Designing a nanobody against PqqD

The target is the bacterial pyrroloquinoline quinone biosynthesis protein PqqD, and the binder is a nanobody. All structures and binding outcomes here come from a model, and none has been measured.

Target sequence: MKCLQRNPDIVWRHEKRREQEILKALEGGEDVSDRGSVILIISGMMHQLNLVGGAVWDLCDGSRTLDQIVDEMARDFDVEREILREDVEEFVNDLVERGWLAHV

Starting nanobody: EVQLQASGGGLVQAGGSLRLSCAASRSVQTMYSVGWYRQAPGKQRELVASIYINGITNYPDSVKGRFAISRDNAENTVYLQMNSLKPEDTAVYYCNTEDWSMEQFWGQGTQVTVSS

Here is the predicted structure of the unmutated complex.
């Protein structure tokens, strides 16, 4: 099974301070919608990923297969693994189609 | 692309209850967030309930203790149970979800009218 890797030509930034603020707000029962933790610059356009999308993006460093990514994600979320796998796969496939991720 | 279908609105007397449903075209268990918003005429749209992927819920003080959001993963549906309804709860109610790339998807609104 191939591993997933971020396109090295993409400039991106993990906003660690913002991520911690979002995690604190979430645990405190505050609204965290529309708050991104990872910023990508692609073709001059800014894109953002939230805590979940950002977590997947962080794991795509070329060292993990899809199933390994799902296993790590499942530790953080109380979600049935097969449901999570389906959505992680769909998200990853979309990013691969966009050229943001690649199989290596 | 997420399609959302809200239903369950109607006319109810003050003190009554109503349950809104938001059926989704994909699994609700893995949605980063699902929220219910309302907008009364001449007012800004406001959040009235949200549920996040980790199961944590959020409510503003105006509805806390009266409204409850829940999800049914088998039916891909999110509910808003509204109890002890007041005339000021009268509004068009919308459900929304945010995907992992922060794109927002909205259902069509459903009218809730609370009479005195």
């Amino acid at each position: 099974m191939k591993c997933l890797q971020r396109n090295p030509d993409i400039v991106w930034r993990h906003e660690k301070r913002r991520e911690q603020e979002i995690l604190k707000a979430l645990e405190g029962g505050e609204d965290v919608s529309d708050r991104g933790s990872v910023i990508l610059i692609i073709s001059g356009m800014m894109h953002q990923l939230n805590l979940v999308g950002g977590a997947v993006w962080d794991l795509c460093d070329g060292s993990r297969t899809l199933d390994q990514i799902v296993d790590e994600m499942a530790r953080d979320f109380d979600v049935e693994r097969e449901i999570l796998r389906e959505d992680v796969e769909e998200f990853v496939n979309d990013l691969v189609e966009r050229g943001w991720l690649a199989h290596v | 692309e997420v399609q959302l279908q809200a239903s369950g609105g109607g006319l109810v007397q003050a003190g009554g209850s109503l349950r809104l449903s938001c059926a989704a075209s994909r699994s609700v268990q893995t949605m980063y967030s699902v929220g219910w918003y309302r907008q009364a005429p001449g007012k800004q749209r406001e959040l009235v309930a949200s549920i996040y992927i980790n199961g944590i819920t959020n409510y503003p003080d105006s509805v806390k203790g009266r409204f409850a959001i829940s999800r049914d993963n088998a039916e891909n549906t999110v509910y808003l149970q509204m109890n002890s309804l007041k005339p000021e709860d009268t509004a068009v109610y919308y459900c929304n979800t945010e995907d992992w790339s922060m794109e927002q998807f909205w259902g069509q609104g459903t009218q809730v009218t609370v009479s005195s």

Residues are numbered sequentially along each chain, not by an antibody scheme. The starting design uses all three binding loops. In CDR1, Arg26 and Thr30 meet the target's acidic helix around Asp87. CDR2 stretches from target Leu26 and Asp31 to Phe77. In CDR3, Trp100 lies among hydrophobic helix residues, while Met102 covers target residues 34–36 and 48–50.

Each variant is built on, and compared with, the current lead, initially the starting design. Mutations always belong to the nanobody.

Variant 1. What happens with isoleucine in place of Thr30 in CDR1 and valine in place of Ile53 in CDR2? Prediction: The pair strongly destabilizes the complex. Ile30 still packs against target Ile83 but cannot keep threonine's hydrogen bond to Asp87. The shorter Val53 loses target Phe77 and only grazes Val52. Either mutation could be responsible.

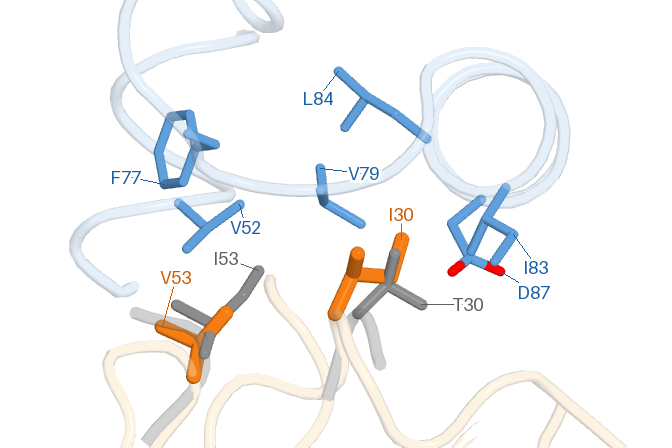
Isoleucine at 30 and valine at 53 near target Val52, Phe77, Ile83 and Asp87, with old side chains gray, new ones orange and target residues blue. Only one of the repeated predictions is pictured each time, with dashes for its possible hydrogen bonds; the text counts only contacts that most of the models share.

Variant 2. How does arginine in place of Thr30 fare? Prediction: The complex is greatly destabilized. Arginine forms a salt bridge with target Glu90 but gives up Ile83, Leu84 and the Asp87 hydrogen bond, and the nanobody's Arg26 loses its own bridge to Asp87. A long, charged side chain seems to crowd this spot.

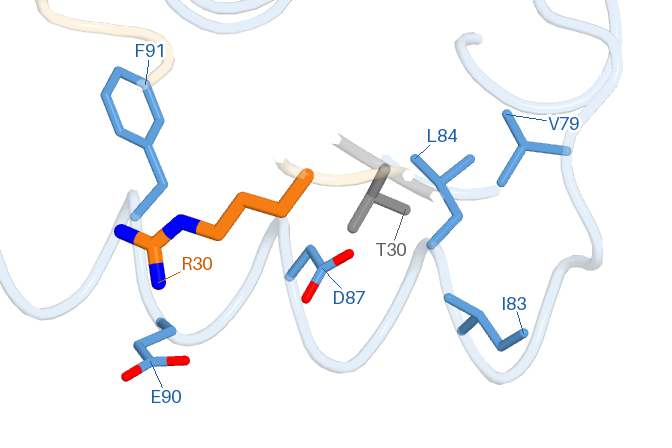
Arginine at 30 with target Ile83, Leu84, Asp87 and Glu90.

Variant 3. What about aspartate in place of Asn58 in CDR2? Prediction: This sharply destabilizes the complex. Asparagine rests against target Gly29 and Glu30, whereas the variant cannot be placed reliably. Repulsion from that acidic loop is a plausible cause.

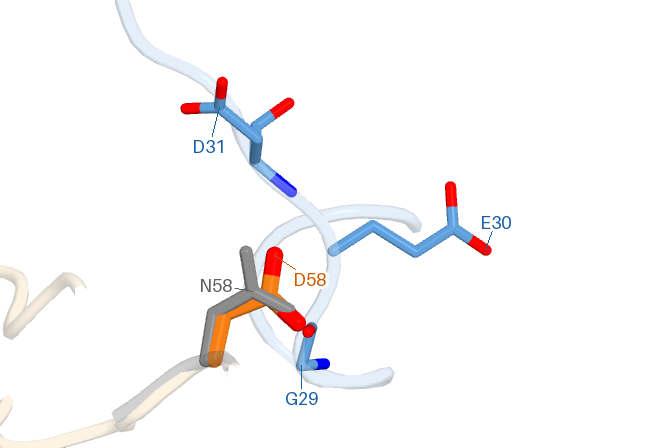
Aspartate at 58, overlaid on the earlier pose, beside target Gly29, Glu30 and Asp31.

Variant 4. What follows from leucine in place of Ser33 in CDR1? Prediction: It stabilizes the complex, and this variant becomes the current lead. A hydrogen bond to the target's own Ser33 gives way to light contact with Leu26 and Val32. The benefit may be indirect: the nanobody's framework Tyr37 replaces its Tyr52 in bonding to target Asp31, and its Asn58 bonds to the target's Leu26 backbone.

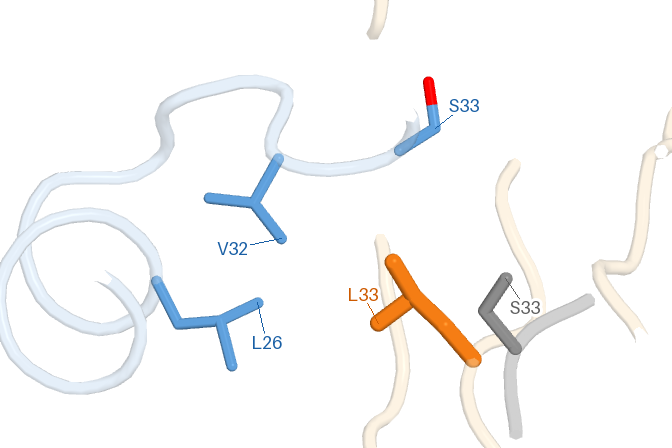
Leucine at 33 with target Leu26, Val32 and Ser33.

Variant 5. What does asparagine in place of Trp100 in CDR3 do? Prediction: Strong destabilization results. Tryptophan packs against target Val52, Gly53, Val56, Asp87, Val88 and Phe91, with its backbone bonded to Asn50. With asparagine, no trustworthy pose emerges, probably because a small polar group cannot fill this largely hydrophobic pocket.

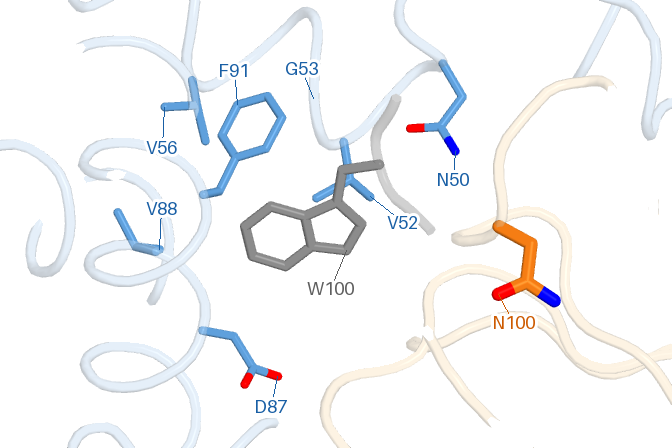
Asparagine at 100, overlaid on the earlier pose, among target Val52, Val56, Val88 and Phe91.

Variant 6. And glutamine in place of Ser101 in CDR3? Prediction: The complex is much less stable. Serine only brushes target Gln48, Leu49 and Phe91, while glutamine packs against the latter two and hydrogen-bonds to Asp94. These added contacts do not explain the loss.

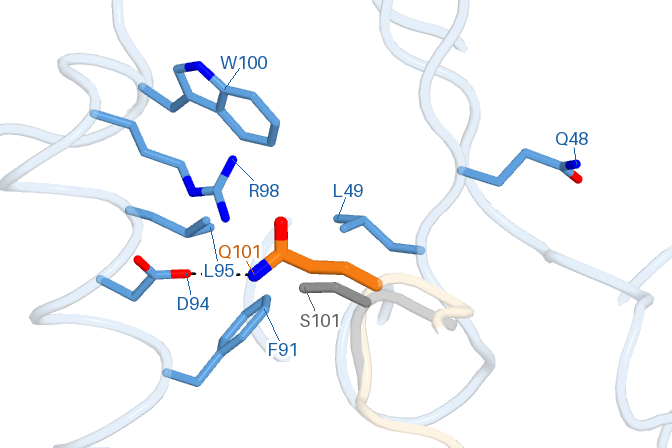
Glutamine at 101 with target Leu49, Phe91 and Asp94.

Variant 7. What comes of glutamine in place of Glu98 and threonine in place of Ser101, both in CDR3? Prediction: Together they stabilize the complex, and both are carried forward. Gln98 keeps the hydrogen bond to target Asn50, adds one to the target's Ser33 backbone and removes a negative charge near Asp34. Thr101 packs against target Leu49 and Phe91. Charge relief and closer packing may each contribute.

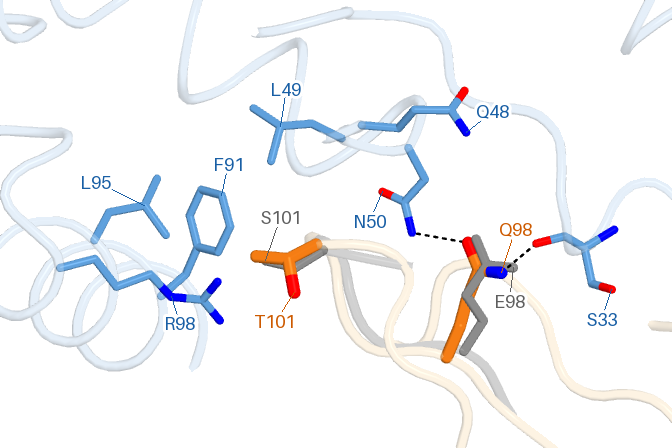
Glutamine at 98 and threonine at 101 with target Ser33, Leu49, Asn50 and Phe91.

Variant 8. What is the effect of valine in place of Thr30, glycine in place of Asn58 and serine in place of Thr101? Prediction: The combination stabilizes the complex and becomes the current lead. All three positions lose contact: Val30 retains only target Val79, Gly58 drops the bond to Leu26, and Ser101 eases off Leu49 and Phe91. However, the nanobody's Tyr32 now packs against target Phe77 and Leu84 and takes over Thr30's hydrogen bond to Asp87. This rearrangement may explain the gain, though no single mutation can be credited.

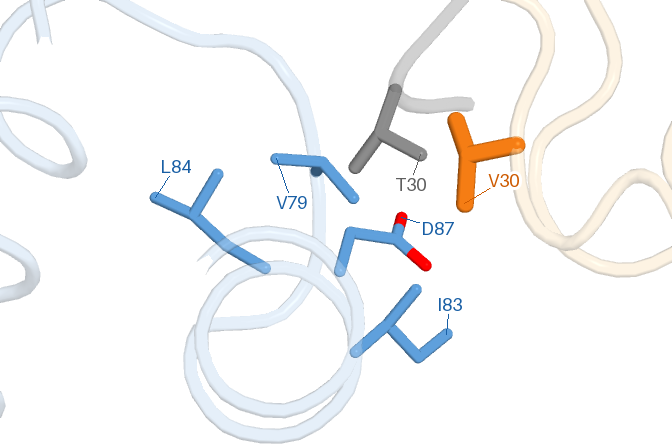
Valine at 30 with target Val79, Ile83, Leu84 and Asp87.

Variant 9. How do alanine in place of Tyr59 in CDR2 and glycine in place of Gln98 perform? Prediction: They destabilize the complex. Position 59 skims target residues 27–29 either way, but Gly98 forfeits the hydrogen bonds to target Ser33 and Asn50. The nanobody's Tyr32 and Tyr52 also leave target Phe77. The missing glutamine is the likelier, though unproven, cause.

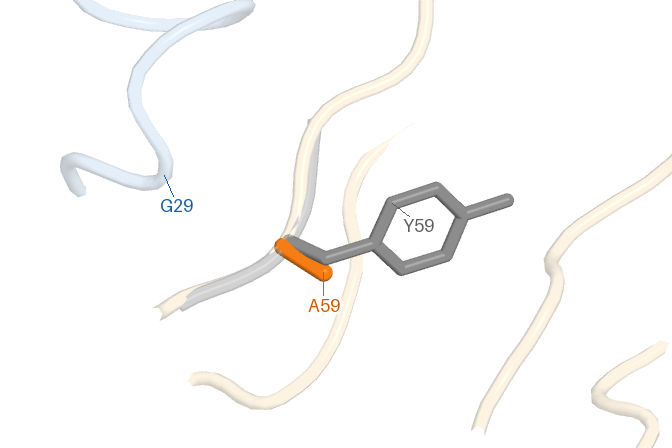
Alanine at 59 near target Gly29.

Variant 10. What happens with phenylalanine in place of both Tyr32 in CDR1 and Tyr52 in CDR2? Prediction: The complex is strongly destabilized. Both rings keep some hydrophobic packing, but both lose target Phe77, and position 32 loses its hydrogen bond to Asp87. One or both hydroxyls probably help seat the rings.

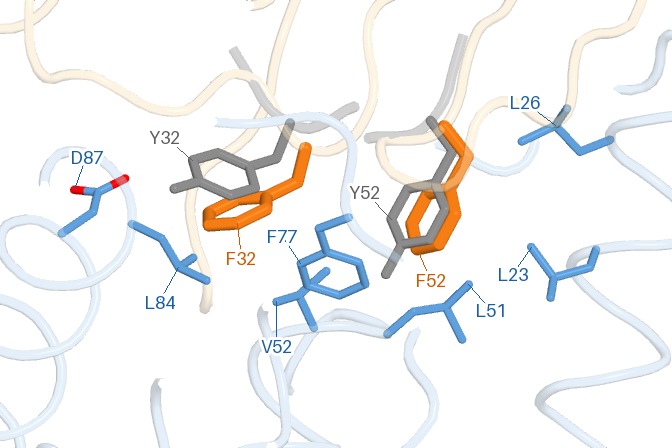
Phenylalanines at 32 and 52 with target Leu23, Val52, Phe77, Leu84 and Asp87.

Variant 11. What about glycine in place of Ser50, histidine in place of Asn54 and valine in place of Gly58, all in CDR2? Prediction: This set destabilizes the complex. Gly50 loses a faint contact with target Leu26, His54 remains marginal near Phe77, and Val58 presses on Gly29 and Glu30. The nanobody shifts, and its Tyr32 loses target Phe77, Leu84 and Asp87. Added bulk at 58 may drive the movement.

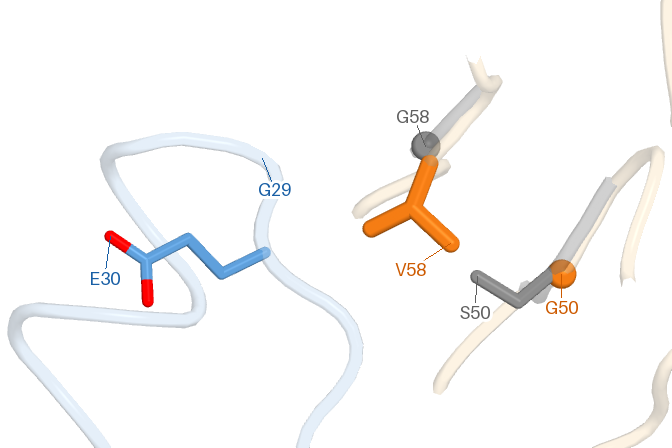
Valine at 58 and glycine at 50 with target Gly29 and Glu30, the old binder overlaid on the new pose.

Variant 12. How does the design respond to lysine in place of Tyr59 and proline in place of Ser101? Prediction: Stability falls. Lys59 stays peripheral. Pro101 packs against target Leu49 and Phe91 and makes backbone contact with Asn50, but the nanobody's Gln98 and Trp100 lose their bonds to that residue. Proline's rigidity may distort CDR3.

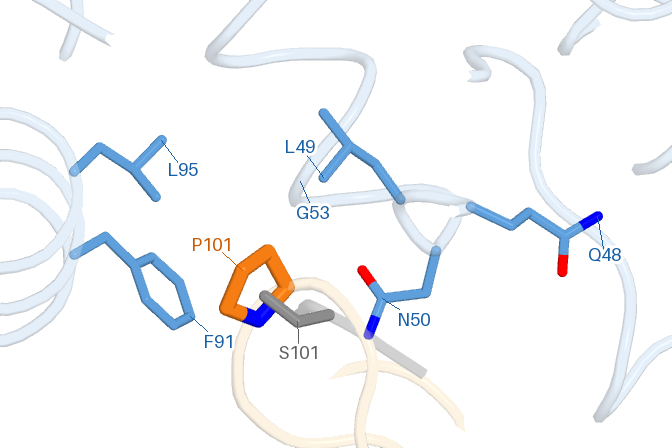
Proline at 101 with target Leu49, Asn50 and Phe91.

Variant 13. What follows from methionine in place of Tyr52, arginine in place of Asn54 and serine in place of Gln98? Prediction: Together they destabilize the complex. Met52 keeps target Leu23 and gains Leu26 but loses Leu51, Val52 and Phe77. Arg54 now packs against target Phe77, while the shorter Ser98 loses the bonds to Ser33 and Asn50. The nanobody's Tyr32 is also unseated, so the blame cannot be apportioned.

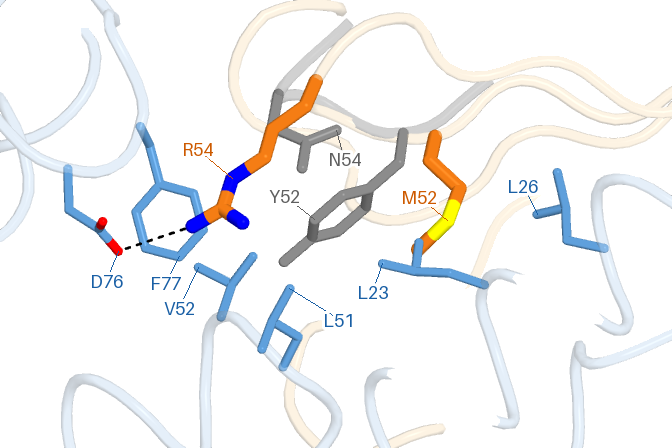
Methionine at 52 and arginine at 54 with target Leu23, Leu26, Leu51, Val52 and Phe77.

Variant 14. What does tyrosine in place of Gly58 do? Prediction: It greatly destabilizes the complex. Where glycine makes only light contact, the ring packs against target Gly29, Glu30 and Asp31. The pose shifts, and the nanobody's Tyr32 loses target Phe77, Leu84 and Asp87. As with valine, bulk here appears to displace better contacts elsewhere.

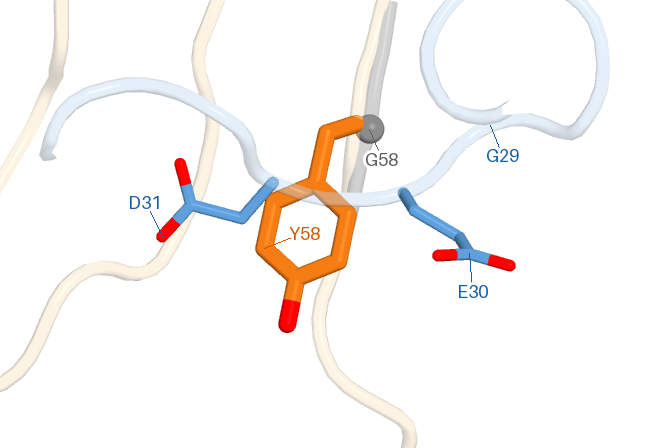
Tyrosine at 58 with target Gly29, Glu30 and Asp31, the old binder overlaid on the new pose.

Variant 15. And asparagine in place of Leu33, with glutamine in place of Thr57 in CDR2? Prediction: The complex is destabilized. Position 33 trades slight contact with target Leu26 for slight contact with Asn50 and Val52, while position 57 still grazes Leu26 and Glu27. The nanobody's Tyr32 and Tyr52 both lose target Phe77, suggesting that Leu33 may help position these rings.

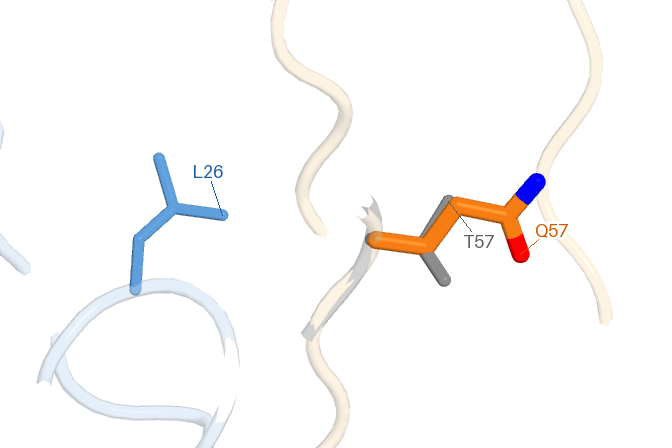
Glutamine at 57 near target Leu26.

Variant 16. What comes of tryptophan in place of Tyr59 and isoleucine in place of Met102 in CDR3? Prediction: The pair destabilizes the complex. Trp59 adds no real contact. Ile102 keeps target Asp34, Arg35 and Gln48 but loses Gly36, Leu49 and Asn50, and the nanobody's Gln98 also parts from Asn50. A branched side chain probably lacks methionine's flexible reach.

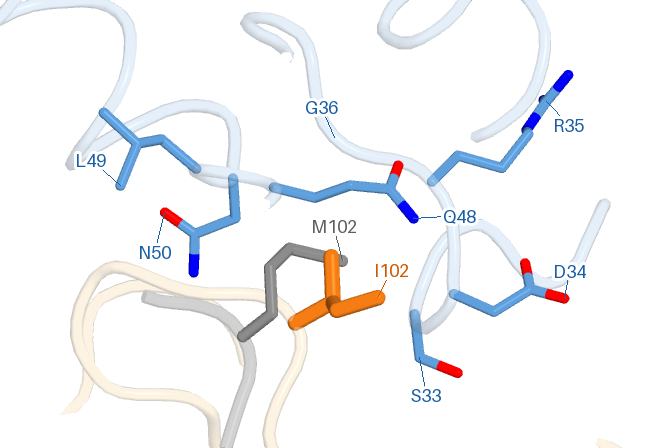
Isoleucine at 102 with target Asp34, Arg35, Gly36, Gln48, Leu49 and Asn50.

The best design overall is variant 8, which carries Val30, Leu33, Gly58 and Gln98. It is predicted to form a far more stable complex than the starting design, with a confidently modelled interface.

Final nanobody: EVQLQASGGGLVQAGGSLRLSCAASRSVQVMYLVGWYRQAPGKQRELVASIYINGITGYPDSVKGRFAISRDNAENTVYLQMNSLKPEDTAVYYCNTQDWSMEQFWGQGTQVTVSS

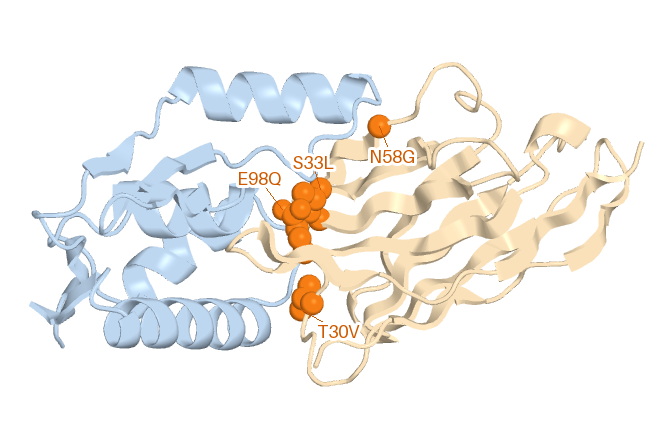
The whole final complex, with the target pale blue, the nanobody pale orange and side chains that differ from the start as orange spheres.

The predictions favor a binder with tryptophan at 100, filling the pocket formed by target Val52, Val56, Val88 and Phe91. They favor tyrosines at 32 and 52 against target Phe77, with the former also bonding to Asp87. Target Asn50 is best met by the CDR3 backbone, a neutral glutamine at 98 and a flexible methionine at 102, although the side chains at 32, 52, 98 and 102 were only changed in combinations.

Around this core, the preferred residues are leucine at 33, a compact valine at 30, glycine at 58 and serine or threonine at 101. The predictions argue against bulk or negative charge at 58, arginine at 30, glutamine at 101, and extra contacts gained at the cost of unseating the nanobody's Tyr32.